# Side-chain recognition between a minibinder and a bacterial C_GCAxxG_C_C family protein

The target was a bacterial protein of the C_GCAxxG_C_C family.

Target sequence: MESKIREAVDKKISGKYNCAQAVACSYADVVQSDEDALYNAAAAFGAGMGCMEGTCGAIVGAGIVLGLKYKDKARAMKALKQVLLAFKQRNGCTICKQLKGLETKKVVRECNDCVADAAEFLENVLTAE

Starting minibinder sequence: QNAIAAALKSREGRLRFQERLRRRLFRILRRIIRRRNPGLSEEELDVQTRVEIHYLEQVYDWPTLFIIAQIL

Every binding outcome here was computed from the interface of a predicted structure, and nothing was measured.

## 1. E43V, Q58L and D61L

The binder mutations E43V, Q58L and D61L gave a predicted loss, so the starting design remained the current lead. Binder Q58 had hydrogen-bonded to the backbone of target C19 and A47, while D61 lay against target G15 and E43 grazed target K105. The variant could not be placed reliably. Leucine cannot make glutamine's side-chain hydrogen bonds, which may explain part of the loss.

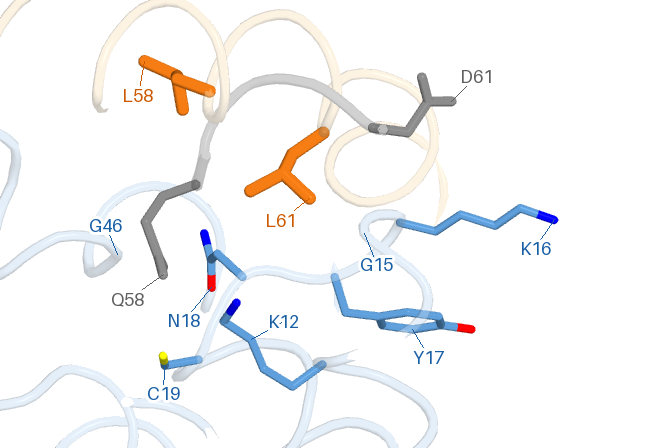
Q58L and D61L overlaid on the earlier pose near target G15, N18 and C19, with old side chains gray, new ones orange and target residues blue. Throughout, dashed lines are the polar contacts of just the one model drawn; some don't hold up in repeat predictions, and the text doesn't count them.

## 2. R11D, V51A and Y60F

Predicted affinity fell with R11D, V51A and Y60F, and they were discarded. Binder R11 had formed a salt bridge with target D10, V51 had touched target M52 and L102, and Y60 had brushed target G15. The new binding geometry was uncertain, but an aspartate facing target D10 could have turned attraction into repulsion.

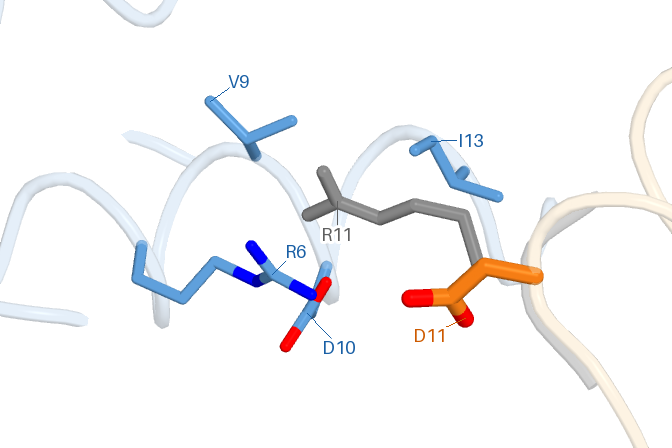
R11D overlaid on the earlier pose beside target R6, D10 and I13.

## 3. E43N and R50Q

Together, E43N and R50Q were predicted to be harmless but offered no gain, and the current lead stayed. Binder R50 had hydrogen-bonded to the backbone of target K100, G101 and L102, whereas the shorter glutamine only skimmed target M52 and L102. Binder N43 acquired a hydrogen bond to target K105, so opposing effects may have cancelled.

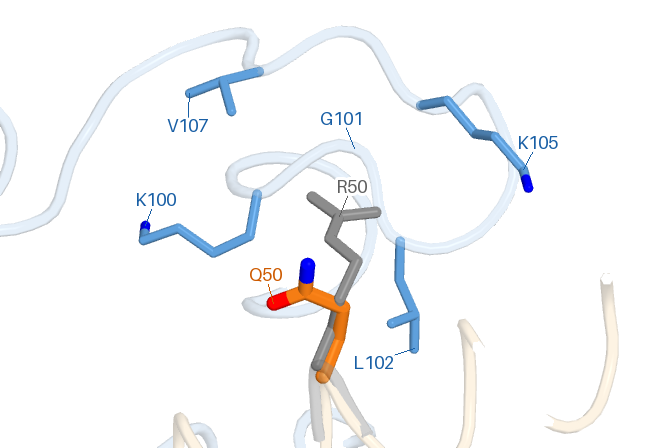
R50Q beside target K100, G101 and L102.

## 4. R14K and Q58E

With R14K and Q58E, predicted affinity rose, and the variant became the current lead. Binder K14 rested on target I13 as arginine had. Binder E58 preserved the hydrogen bonds to the backbone of target C19 and A47 and added a salt bridge to target K12. Glutamate offers glutamine's reach with a complementary charge, the likeliest source of the gain. Binder H54 meanwhile lost contact with target C96 and K100.

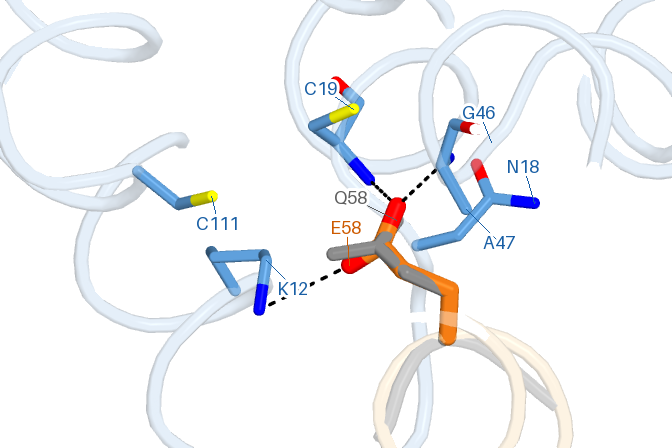
Q58E among target K12, N18, C19, G46 and A47.

## 5. R11L, Y55W and E58D

R11L, Y55W and E58D were expected to hurt greatly and were not kept. No dependable model of the complex emerged. Leucine could not maintain binder R11's salt bridge to target D10, tryptophan may have crowded target G50, and aspartate shortened the reach toward target C19 and A47. Any of these could have contributed.

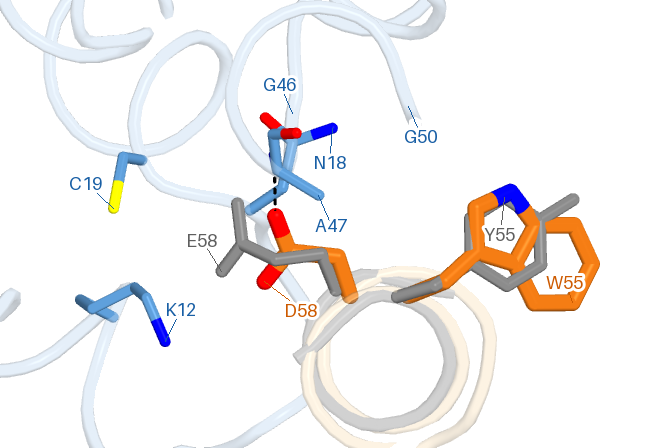
E58D and Y55W near target K12, C19, A47 and G50.

## 6. L8E, W62Y and F66Y

The combination L8E, W62Y and F66Y was predicted to be harmful and was set aside. Binder positions 8 and 66 had no persistent target contact before or after, while Y62 settled against target G15, which tryptophan had only grazed. Elsewhere, binder E43 gained contact with target K105, and R50 lost its hydrogen bond to target L102. These small shifts did not clearly explain the result.

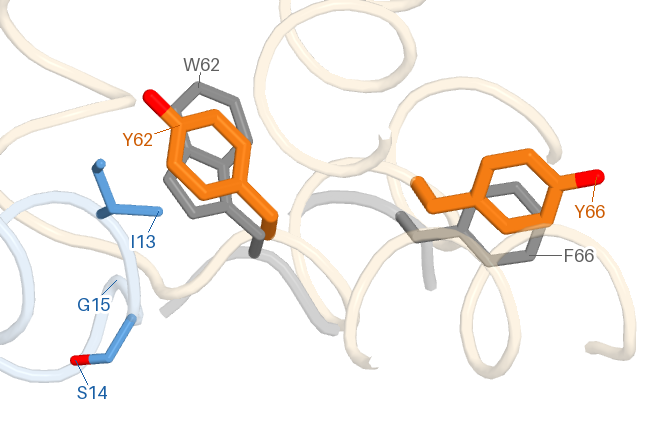
W62Y and F66Y with target I13, S14 and G15.

## 7. D46N, H54F and E58R

D46N, H54F and E58R produced a large predicted loss, leaving the current lead in place. Binder D46 had no regular partner, and H54 had lain against target A47 and M52. Although the variant's placement was unreliable, the charge reversal at binder position 58 was a plausible cause, since arginine would face the positive target K12.

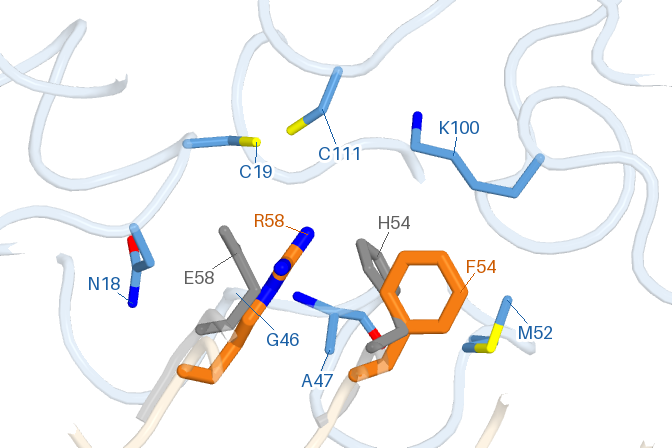
E58R and H54F near target N18, C19, A47 and M52.

## 8. V51A, E58D and I67R

V51A, E58D and I67R were expected to reduce affinity and were dropped. Binder D58 retained the salt bridge to target K12 and the hydrogen bond to target A47 but lost the bond to target C19, suggesting that length mattered as well as charge. Binder A51 no longer reached target M52, and position 67 stayed off the interface. Binder R50 also loosened its hold on target G101 and L102, although H54 regained target C96 and K100.

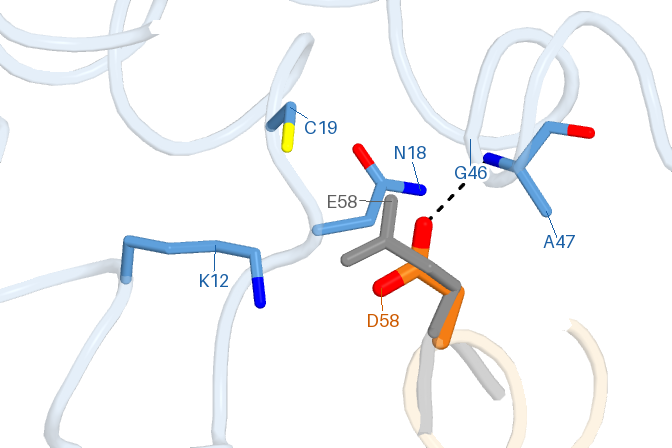
E58D beside target K12, C19 and A47.

## 9. R11F, L15S and Y55M

After R11F, L15S and Y55M, predicted affinity fell steeply, and the current lead was retained. Binder R11 and L15 had both covered target I13, and Y55 had met target G50. The new contacts could not be established, but phenylalanine cannot form a salt bridge with target D10, and serine offers an isoleucine little nonpolar surface.

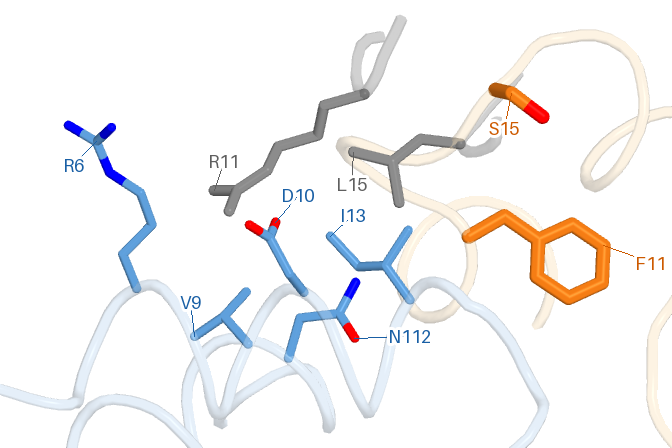
R11F and L15S overlaid on the earlier pose near target R6, D10 and I13.

## 10. V47I, V51A and H54Y

V47I, V51A and H54Y were predicted to be helpful and were carried forward. The larger binder I47 kept contact with target L102 and extended to E103. Binder A51 held target L102 but gave up M52, while Y54 lay against target M52 and K100 in place of histidine's A47 and M52. Because V51A had also appeared in two predicted losses, the added bulk at positions 47 and 54 seemed the likelier benefit.

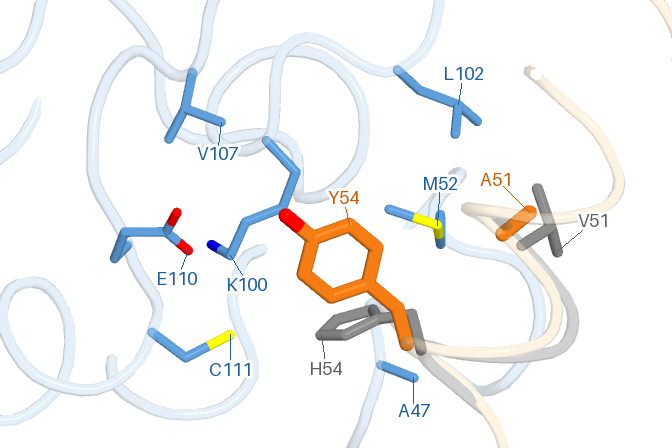
H54Y and V51A near target M52, K100 and L102.

## 11. Q18D and D46E

The pair Q18D and D46E brought a large predicted loss and was rejected. Binder E46 maintained the salt bridge that D46 made with target K105 in the current lead. Binder D18, however, lost glutamine's hydrogen bond to the backbone of target I13. Binder L15 also parted from target I13, and E58 from target G46. Weaker anchoring around target I13 was a reasonable explanation.

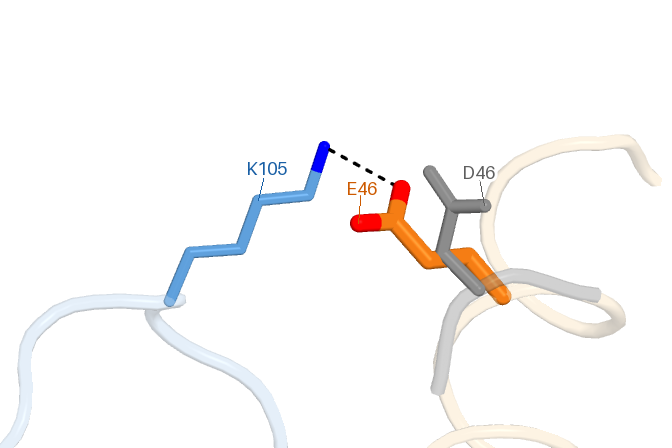
D46E beside target K105.

## 12. E43D, Y55I and P63M

E43D, Y55I and P63M were expected to enhance affinity, and all entered the current lead. Binder D43 formed a salt bridge with target K105, which glutamate had scarcely touched. Binder I55 contacted target A47 as well as G50, and the neighboring Y54 gained a hydrogen bond to target E110. Position 63 remained off the interface. A compact nonpolar side chain may suit these small target residues, though its effect was not isolated.

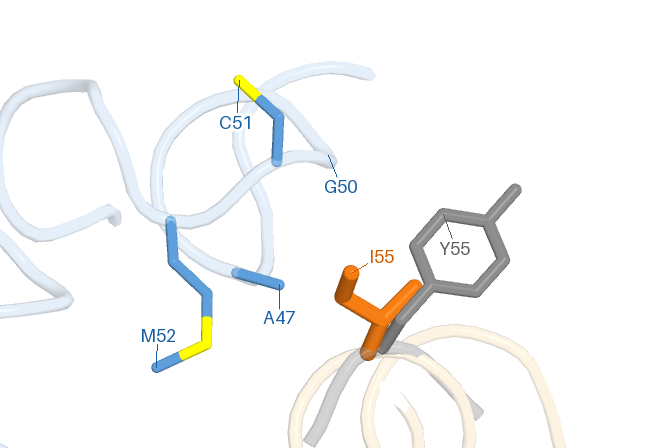
Y55I with target A47, G50, C51 and M52.

## 13. L15R, E58A and D61G

Predicted affinity fell sharply with L15R, E58A and D61G, and none was kept. Binder A58 touched only target G46, giving up the salt bridge to target K12 and the backbone hydrogen bonds. Binder R15 left target I13, G61 hardly reached target G15, and Y54 lost its bond to target E110. Removing the glutamate's polar network probably accounted for much of the loss.

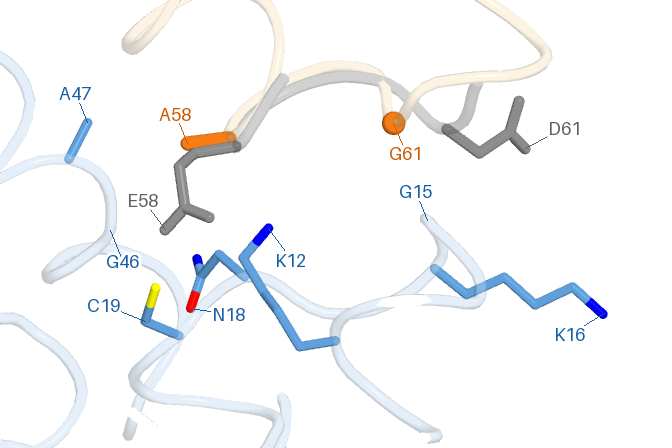
E58A and D61G near target K12, G15, C19 and G46.

## 14. Y54D, E57D and Y60S

Y54D, E57D and Y60S were predicted to be very harmful and were discarded. Salt bridges appeared from binder D54, D57 and E44 to target K100, K12 and K105, respectively, and position 60 still brushed target G15. Yet binder Y54's contacts with target M52 and E110 vanished, R11 and Q18 released target I13, and D43 lost its bridge to target K105. The new charge pairs apparently could not replace the lost packing and bonds.

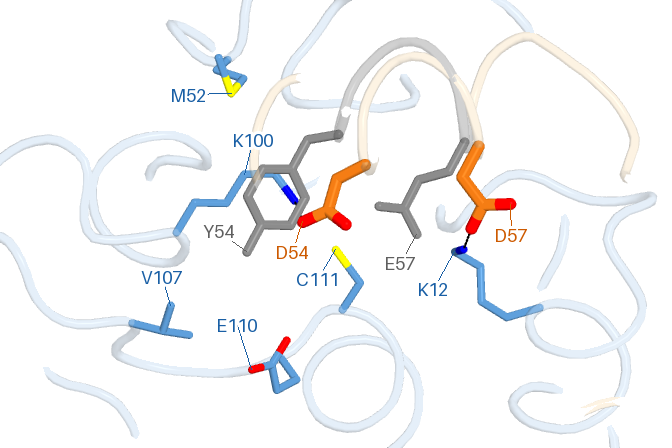
Y54D and E57D near target K12, M52, K100 and E110.

## 15. F17L, V59A and W62Y

F17L, V59A and W62Y yielded a predicted gain and were adopted. Binder Y62 hydrogen-bonded to the backbone of target I13, as Q18 ceased to do, and lay along target S14 and G15. Positions 17 and 59 had no lasting target contact, but binder K14 reached target S14 and R22 formed a salt bridge with target E110. W62Y had accompanied a predicted loss in trial 6, so any benefit from it probably depended on the surrounding sequence.

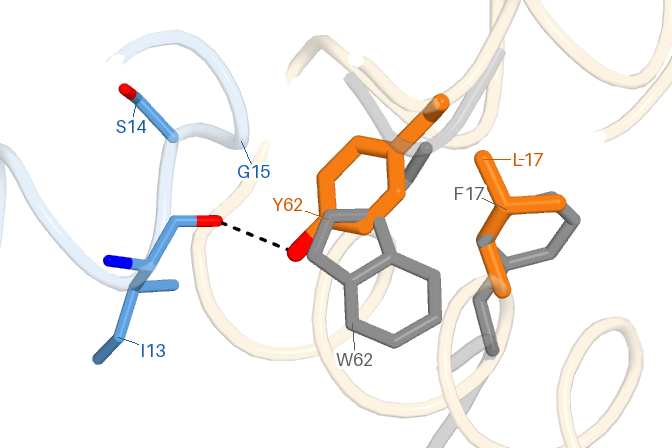
W62Y and F17L with target I13, S14 and G15.

## 16. R11T, Y54D and E58T

R11T, Y54D and E58T were expected to reduce affinity severely, so the current lead stood. The variant had no trustworthy bound arrangement. Shorter side chains replaced the binder's partners for target D10, M52, E110 and K12, probably weakening several parts of the interface at once.

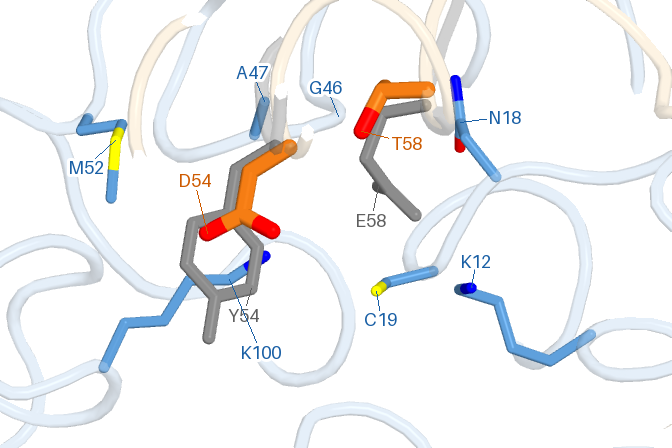
E58T and Y54D near target K12, C19, A47, M52 and K100.

## 17. A6E, F26H and I28R

A6E, F26H and I28R were expected to help and joined the current lead. None of these binder positions made sustained contact with the target before or after, so the contacts did not explain the gain. Each mutation made a nonpolar position more polar, which might have affected the binder's own helices.

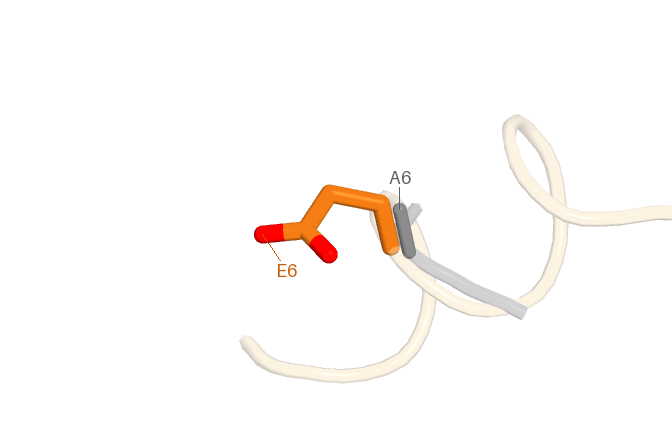
A6E, with no target residue near enough to be drawn.

## 18. D46E, R50Y and E58L

D46E, R50Y and E58L led to a large predicted loss and were not retained. Binder D46 had only grazed target K105, but R50 had bonded to the backbone of target K100 through L102, and E58 to that of target C19 and A47. The variant's position was uncertain. Tyrosine was unlikely to reproduce arginine's network, and leucine offered neither charge nor side-chain hydrogen bonds.

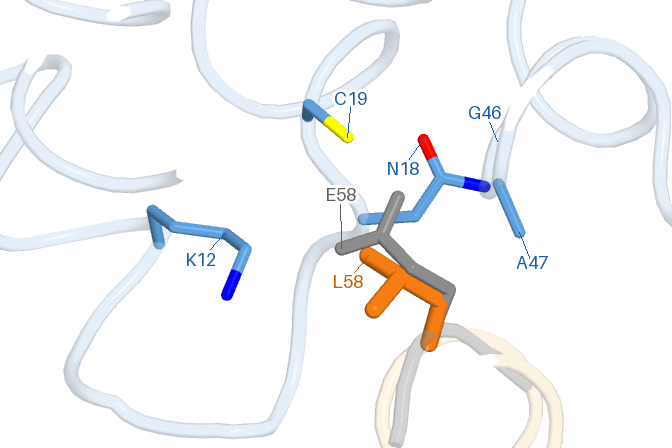
E58L among target K12, N18, C19, G46 and A47.

## 19. D46G, Y60R and D61S

With D46G, Y60R and D61S, predicted affinity fell greatly, and the mutations were dropped. Binder positions 60 and 61 still skimmed target G15, G46 lost a marginal contact with target K105, and Y54 lost its hydrogen bond to target E110. These changes hardly explained so large an effect; glycine within a helix or the altered loop may have disturbed the binder's shape.

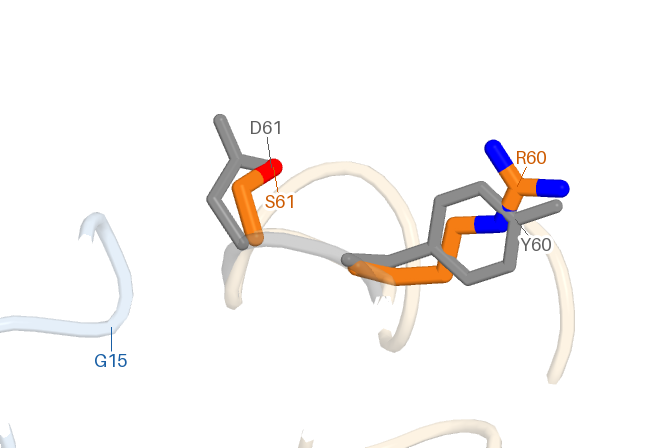
Y60R and D61S beside target G15.

## What the target favors in a binder

The best design came from trial 17 and combined the mutations of trials 4, 10, 12, 15 and 17. It was predicted to bind far better than the starting design, with a confidently modelled interface.

Final sequence: QNAIAEALKSREGKLRLQERLRRRLHRRLRRIIRRRNPGLSEDELDIQTRAEIYILEEAYDYMTLFIIAQIL

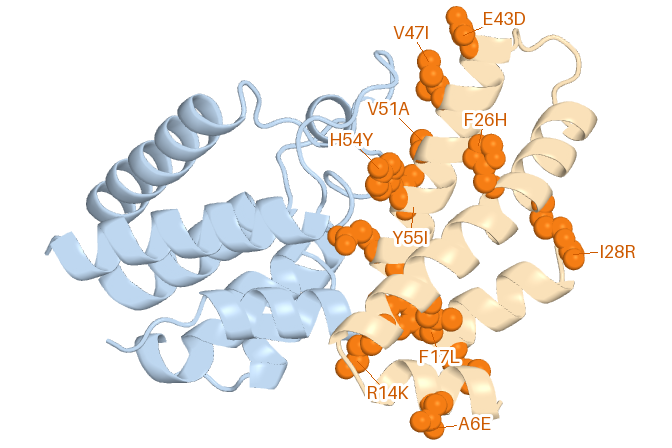
The final complex, with the target pale blue, the binder pale orange and side chains that differ from the start as orange spheres.

The predictions most consistently favored glutamate at binder position 58, where it paired with target K12 and reached the backbone of target C19 and A47. Every variant that replaced it fared worse, although each carried other mutations. The target's backbone also offered hydrogen bonds to binder R50, at target K100 through L102, and to binder Y62, at target I13.

Around these polar anchors, the favored design placed nonpolar I47 and A51 against target L102, compact I55 against target G50 and C51, and aromatic Y54 against target M52 and K100, with a hydrogen bond to target E110. Binder L15 and the long side chains of R11 and K14 covered target I13. Complementary charges joined binder R11, R22 and D43 to target D10, E110 and K105, respectively.

The predictions disfavored combinations that shortened, neutralized or reversed the charge of binder residue 58, removed R11, made position 15 polar, or put aspartate at 18 or 54. They favored new salt bridges when the surrounding packing and backbone hydrogen bonds were largely preserved.